Mutating a nanobody against a saurian C-X-C motif chemokine

The target is a C-X-C motif chemokine from Sauria: MNGKLVAVLALFLISAAMSQGRTLARMGMELRCQCIATHSKFIPPRNIQDVKLTQSGPHCKNVEVIATLKDGKEVCLDPTAPWVQVIIKAILAK

The starting nanobody, numbered sequentially along its chain: QVQLVESGGGLVQAGASLRLSCAASGSINEDGLLQVGWYRQAPGKQRELVAAIITGLGIINYADSVKGRFTISRDRAKNMVYLQMNSLKPEDTAVYYCNFKQVRDDEEYDSWGQGTQVTVSS

A model of the two together, with the target as the first chain:
């Protein structure tokens, strides 16, 4: 009786650990992406101090475009926006 | 609309220098993303980028074939864009076009000049 209960409980604990392991792996992939959301509205270049392009990799499949504004705030730009694509192409052509 | 007029082309020998000028007039939206640049087209070939500036961001691009020889610059007060071409080669022979690309949100406005001929003889 106790051996069967321990075996069933061990199977639940193993299954829960395996499920949490897969969740943590997906969270780890998402945690390496710096951008949770992106900004598509045009930002005038006079308000931008710098733009950093981060290429995709094993843990973040998205290209990330991060602008540092003159006030020090960082904004993730939408890589699909036409005005952002002009900036991406210019950075990559360097 | 922006109107562009190129000047400074001509016939020169290999190793010489030329300075191309582009005079811009009309409505220039400096609040937008403005790319100013030079393209060239040789006979039977496609138009190619030579040099470009994205204003306000400090990004300057050159074609690999001209790096170290050509310099793009802009005089915003005079609405002029320049291309200093040093150590010219016969393969630099082309019609050179000035281009202003203005981008704001989903709108893109391209303006092109009529072109100026550059011919480099051996």

All structures and binding effects here are computational predictions, with no experimental measurements behind them.

The first design combines p.Gln35Leu in CDR1 and p.Arg104Gln in CDR3. Gln35 grazes target Val86, while Arg104 rests on target Phe42. Computed binding holds steady, so the starting nanobody remains the parent. Leu35 packs against Val86 and Gln104 keeps the Phe42 contact, suggesting that the arginine's charge is dispensable.

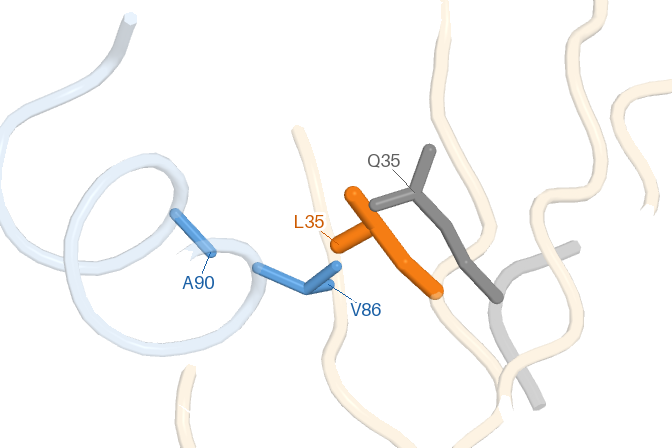
The p.Gln35Leu site near target Val86 and Ala90, with the old side chain gray, the new one orange and target residues blue. In every panel, a dashed line is a polar contact in that particular model; the text follows the consensus of the predictions, so the two can differ.

Next come p.Leu33Asn and p.Asp105Ser. Leu33 in CDR1 lies against target Phe42, Pro45, Val86 and Ile87; Asp105 in CDR3 touches Phe42 and hydrogen-bonds to its backbone. The calculation disfavors the pair, and the parent stays. No reliable binding arrangement emerges. A polar asparagine may suit that greasy patch poorly, but either mutation could be responsible.

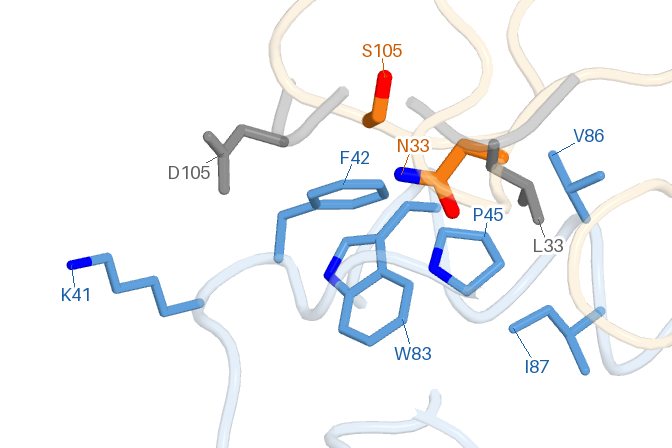
The p.Leu33Asn and p.Asp105Ser design laid onto the parent's pose, near target Lys41, Phe42, Pro45, Trp83, Val86 and Ile87.

With p.Asp31Glu, a CDR1 residue that forms a salt bridge to target Arg46 grows longer. The model sees no real difference, and the mutation is not kept. Glu31 only brushes target Phe42, Pro44, Pro45 and Arg46. The salt bridge is gone, though a nearby negative charge may be enough.

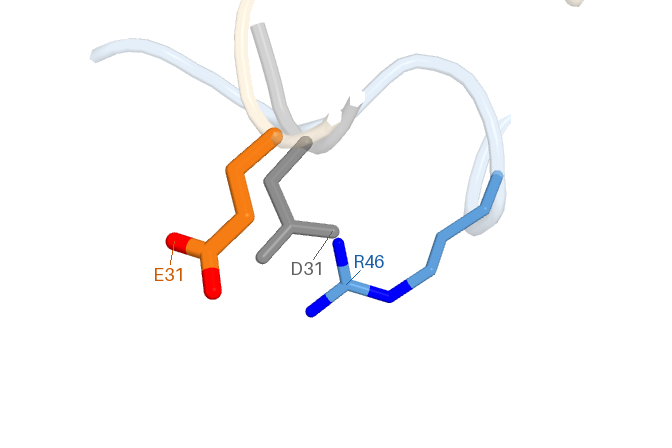
Position 31 in p.Asp31Glu, beside target Arg46.

In CDR3, p.Val103Tyr replaces a valine that leans on target Trp83. Computed binding goes up sharply, making this the new parent. Tyr103 reaches both Phe42 and Trp83 on the target and hydrogen-bonds to the Trp83 backbone. Binder Leu34 also settles onto target Trp83, Val86 and Ile87, while Leu33 withdraws from Phe42, Pro45 and Val86. The ring probably fills an aromatic site that valine cannot span.

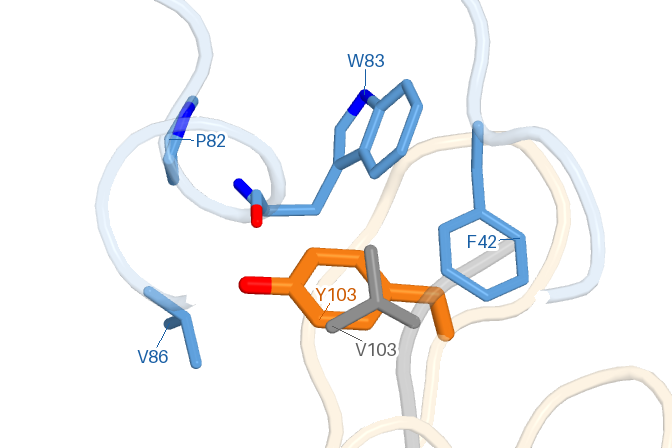
The p.Val103Tyr site with target Phe42, Pro82, Trp83 and Val86, the old binder laid onto the new pose.

The mutation p.Leu34Glu changes the CDR1 leucine now sitting against target Phe42, Trp83, Val86 and Ile87. This design is far less likely to bind, by the model, and is dropped. It cannot be placed with confidence, probably because burying a carboxylate among nonpolar side chains is costly.

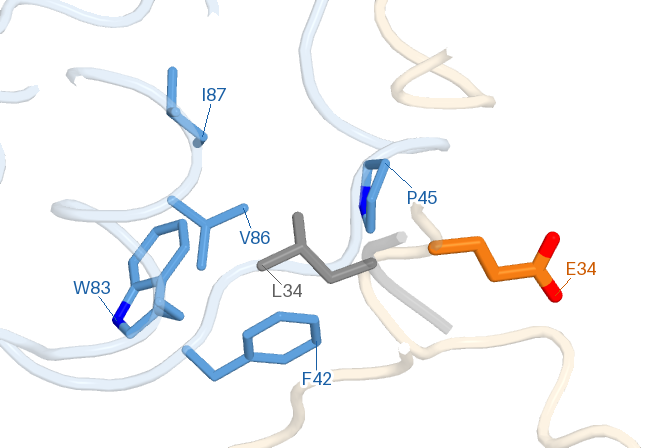
The p.Leu34Glu site with target Phe42, Pro45, Trp83, Val86 and Ile87.

In CDR2, p.Ile59Ser alters a residue packed against target Ala90 and Lys94. The calculation is indifferent, and the parent is unchanged. Ser59 merely skims Ala90, so the isoleucine's packing seems to contribute little.

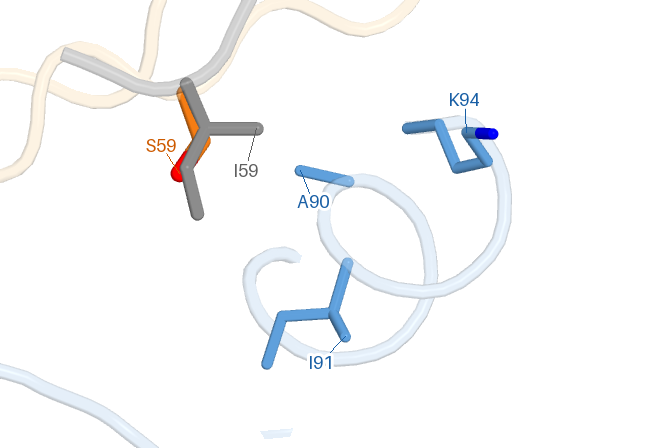
Position 59 in p.Ile59Ser, near target Ala90, Ile91 and Lys94.

Then p.Tyr103Phe removes the hydroxyl from the ring that contacts target Phe42 and Trp83 and bonds to the Trp83 backbone. The calculation favors it, and it becomes the parent. Phe103 loses the hydrogen bond but keeps both aromatic neighbors and adds target Pro82. Nonpolar packing appears to matter more here than that bond.

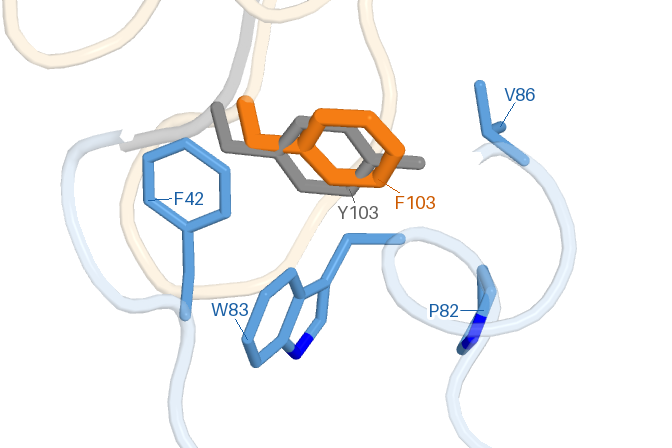
The p.Tyr103Phe site among target Phe42, Pro82, Trp83 and Val86.

Another design pairs p.Asp31Gly with p.Asp106Glu. Asp31 touches target Pro44 and forms the salt bridge to Arg46, while Asp106 in CDR3 rests on target Lys41 and hydrogen-bonds to the Phe42 backbone. Computed binding goes down steeply, and both are discarded. The model finds no dependable placement. Losing the charge beside Arg46 is a plausible cause, but the two effects cannot be separated.

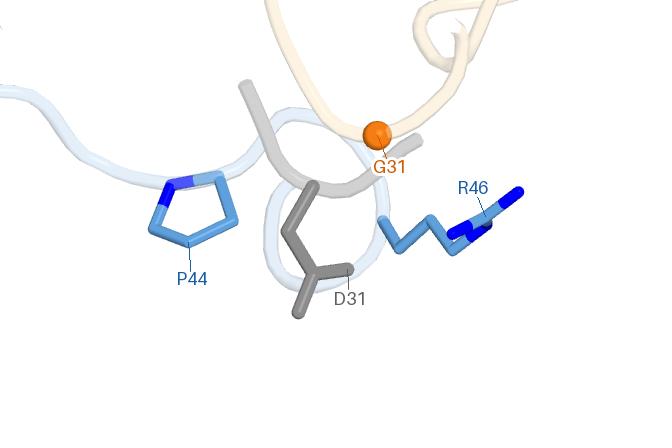
The p.Asp31Gly site with target Pro44 and Arg46.

With p.Leu34Trp, a large ring replaces the leucine against target Trp83, Val86 and Ile87. The calculation strongly disfavors it, so leucine stays. Trp34 makes no consistent target contact, and binder Leu57 loses target Asp50 and Val51. Taken with the glutamate result, this suggests that the site needs modest size as well as hydrophobicity.

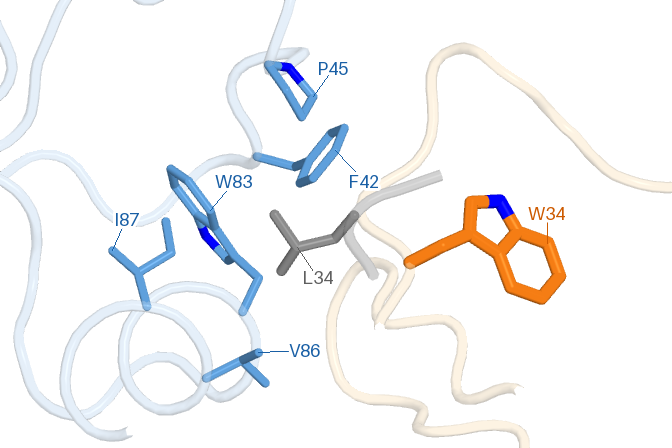
The p.Leu34Trp site with target Phe42, Pro45, Trp83, Val86 and Ile87.

On its own, p.Asp31Thr changes the aspartate that touches target Pro44 and pairs with Arg46. By the model, the design is much less likely to bind, and it is set aside. Its placement on the target is uncertain. Since glutamate was tolerated, albeit in an earlier parent, negative charge looks like the important property.

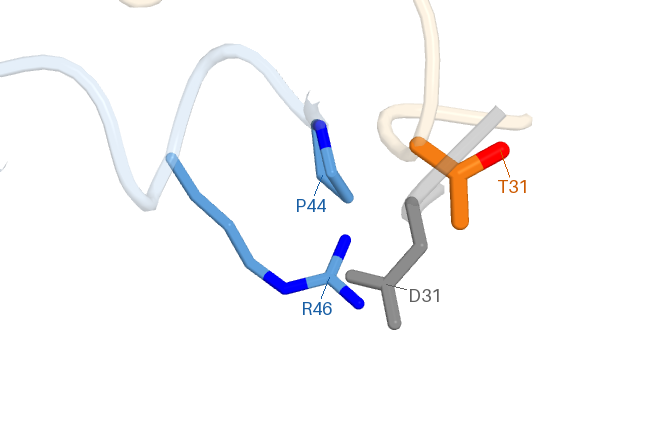
Position 31 in p.Asp31Thr, near target Pro44 and Arg46.

Next, p.Asp106Gly removes the side chain of the residue that meets target Lys41 and the Phe42 backbone. There is a large fall in computed binding, and the parent stands. Gly106 has no lasting contact, and binder Lys101 comes off target Val86. Glycine may leave CDR3 too flexible to hold its shape.

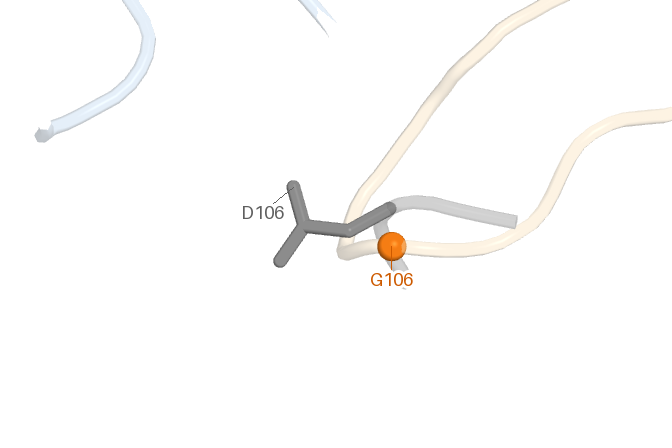
The p.Asp106Gly site, the old binder laid onto the new pose, with no target residue close enough to draw.

The mutations p.Gly32Asp in CDR1 and p.Asn61Tyr in CDR2 arrive together. Gly32 grazes target Phe42; Asn61 touches target Ala90 and hydrogen-bonds to its backbone. The design is more likely to bind, by the model, and takes over as parent. Asp32 still only grazes Phe42, while Tyr61 spreads across target Lys89, Ala90, Ala93 and Lys94. Binder Lys67 also bonds to the Ala93 backbone. Broader coverage of the helix end may help, but neither mutation can be credited alone.

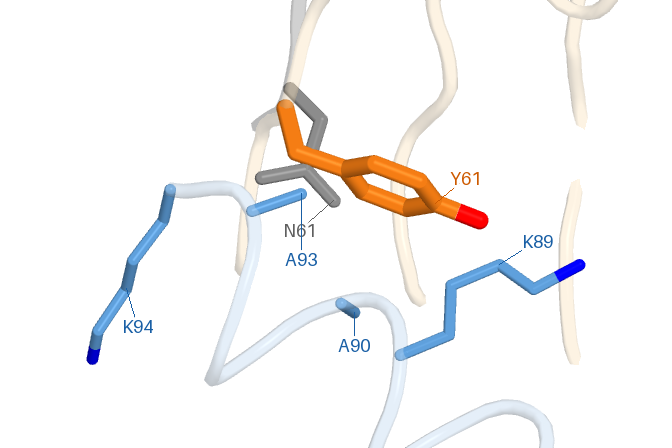
The p.Asn61Tyr site with target Lys89, Ala90, Ala93 and Lys94.

Then p.Asp32Tyr puts a ring where the aspartate just brushes target Phe42. This is heavily disfavored by the calculation and goes no further. Tyr32 makes only glancing contact with target Phe42 and Pro45, and the nanobody shifts. Its Leu33 returns to the hydrophobic patch, Leu34 loses Phe42, and Asp31 stops packing on Pro44 and Arg46. The bulk probably disturbs how CDR1 sits.

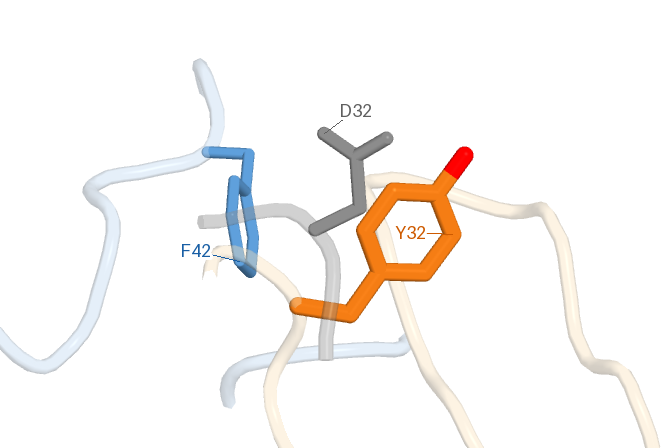
Position 32 in p.Asp32Tyr, beside target Phe42.

With p.Asp106Gln, a neutral amide replaces the acid contacting target Lys41 and the Phe42 backbone. Computed binding is essentially level, and the parent is retained. Gln106 lightly touches target Ser40 and Lys41 without the hydrogen bond. In this parent, neither that bond nor the charge appears essential.

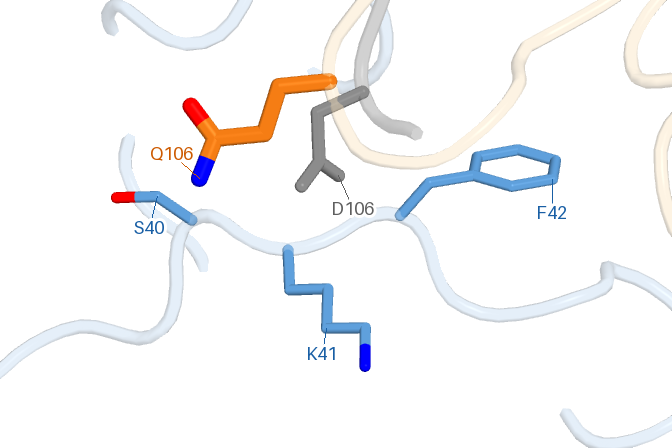
The p.Asp106Gln site with target Ser40, Lys41 and Phe42.

The mutation p.Phe103His swaps the ring lying against target Phe42, Pro82 and Trp83. Computed binding goes down, so phenylalanine stays. His103 keeps Phe42 and Trp83 but loses Pro82. A smaller, more polar ring presumably fills this hydrophobic site less well.

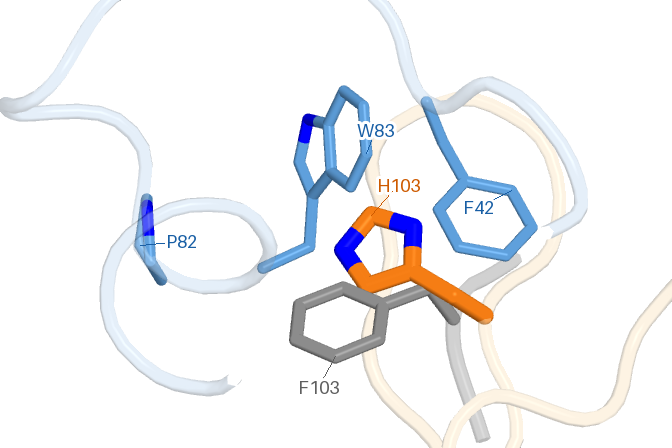
The p.Phe103His site among target Phe42, Pro82 and Trp83.

In CDR2, p.Leu57Ile is combined with p.Tyr61Gly. Leu57 lies on target Ile48, Asp50 and Val51, and Tyr61 covers target Lys89, Ala90, Ala93 and Lys94. The calculation neither favors nor disfavors the pair, which is not adopted. Ile57 retains only Ile48, and Gly61 hardly touches the helix. Binder Ile54 and Ile59 gain packing on that helix and may compensate, but the result cautions against crediting Tyr61 with the earlier gain.

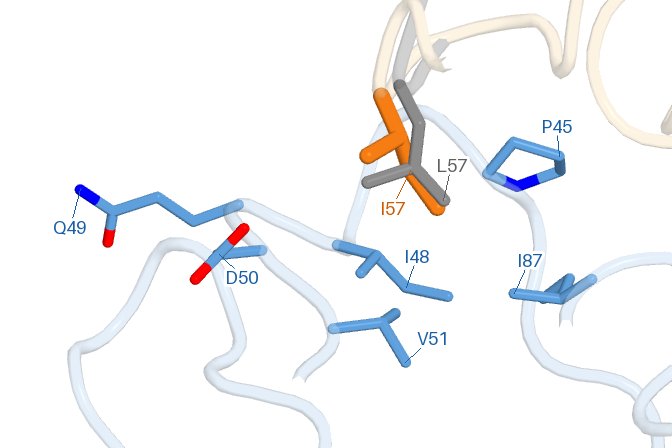
The p.Leu57Ile site with target Pro45, Ile48, Gln49, Asp50, Val51 and Ile87.

With p.Asp106Thr, a small branched residue replaces the aspartate at target Lys41 and the Phe42 backbone. The design is about as likely to bind, by the model, and the parent stays. Thr106 packs against target Ser40, while binder Asp105 takes over Lys41 and forms a backbone hydrogen bond with Phe42. The loop seems able to rearrange around a polar replacement.

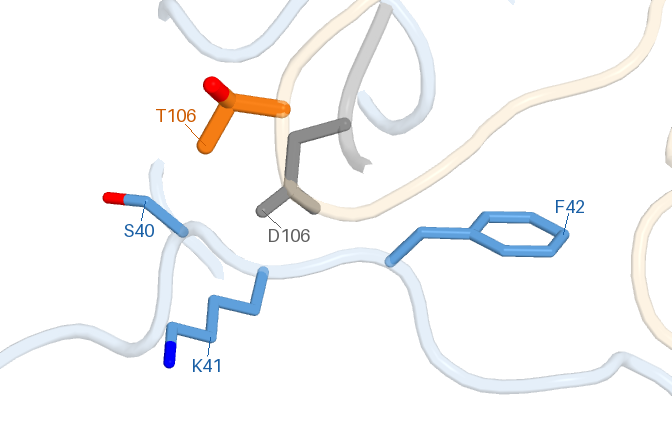
The p.Asp106Thr site with target Ser40, Lys41 and Phe42.

The best design overall carries p.Gly32Asp, p.Asn61Tyr and p.Val103Phe. It is far more likely to bind than the starting nanobody, by the model, and its interface is confidently predicted.

Its sequence is: QVQLVESGGGLVQAGASLRLSCAASGSINEDDLLQVGWYRQAPGKQRELVAAIITGLGIIYYADSVKGRFTISRDRAKNMVYLQMNSLKPEDTAVYYCNFKQFRDDEEYDSWGQGTQVTVSS

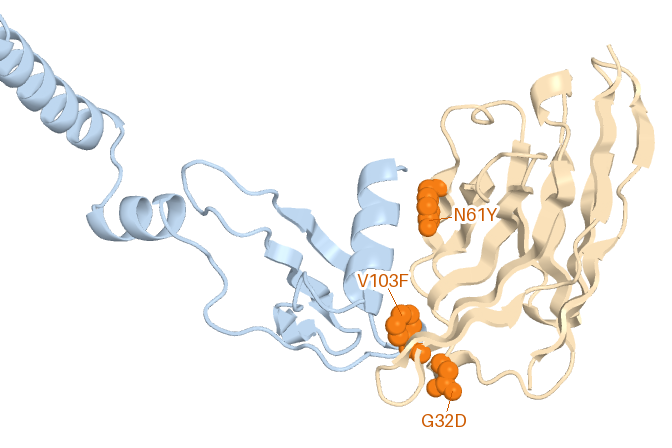
The whole final complex, with the target pale blue, the binder pale orange and side chains that differ from the start as orange spheres.

The predictions favor a binder that covers the target's hydrophobic patch of Phe42, Pro82, Trp83, Val86 and Ile87. Binder positions 103 and 34 carry that contact. Position 103 does best with a large nonpolar ring, phenylalanine ahead of tyrosine or histidine, and position 34 with leucine. Beside the patch, position 31 should keep an acidic side chain facing target Arg46.

Position 106, near target Lys41, accepts aspartate, glutamine or threonine. CDR2 positions 57, 59 and 61 cover the target's strand and helix end and look more forgiving, although Asp32 and Tyr61 are favored as a pair. The calculations argue against glutamate or tryptophan at 34, losing the charge at 31, a bulky ring at 32 and glycine at 106.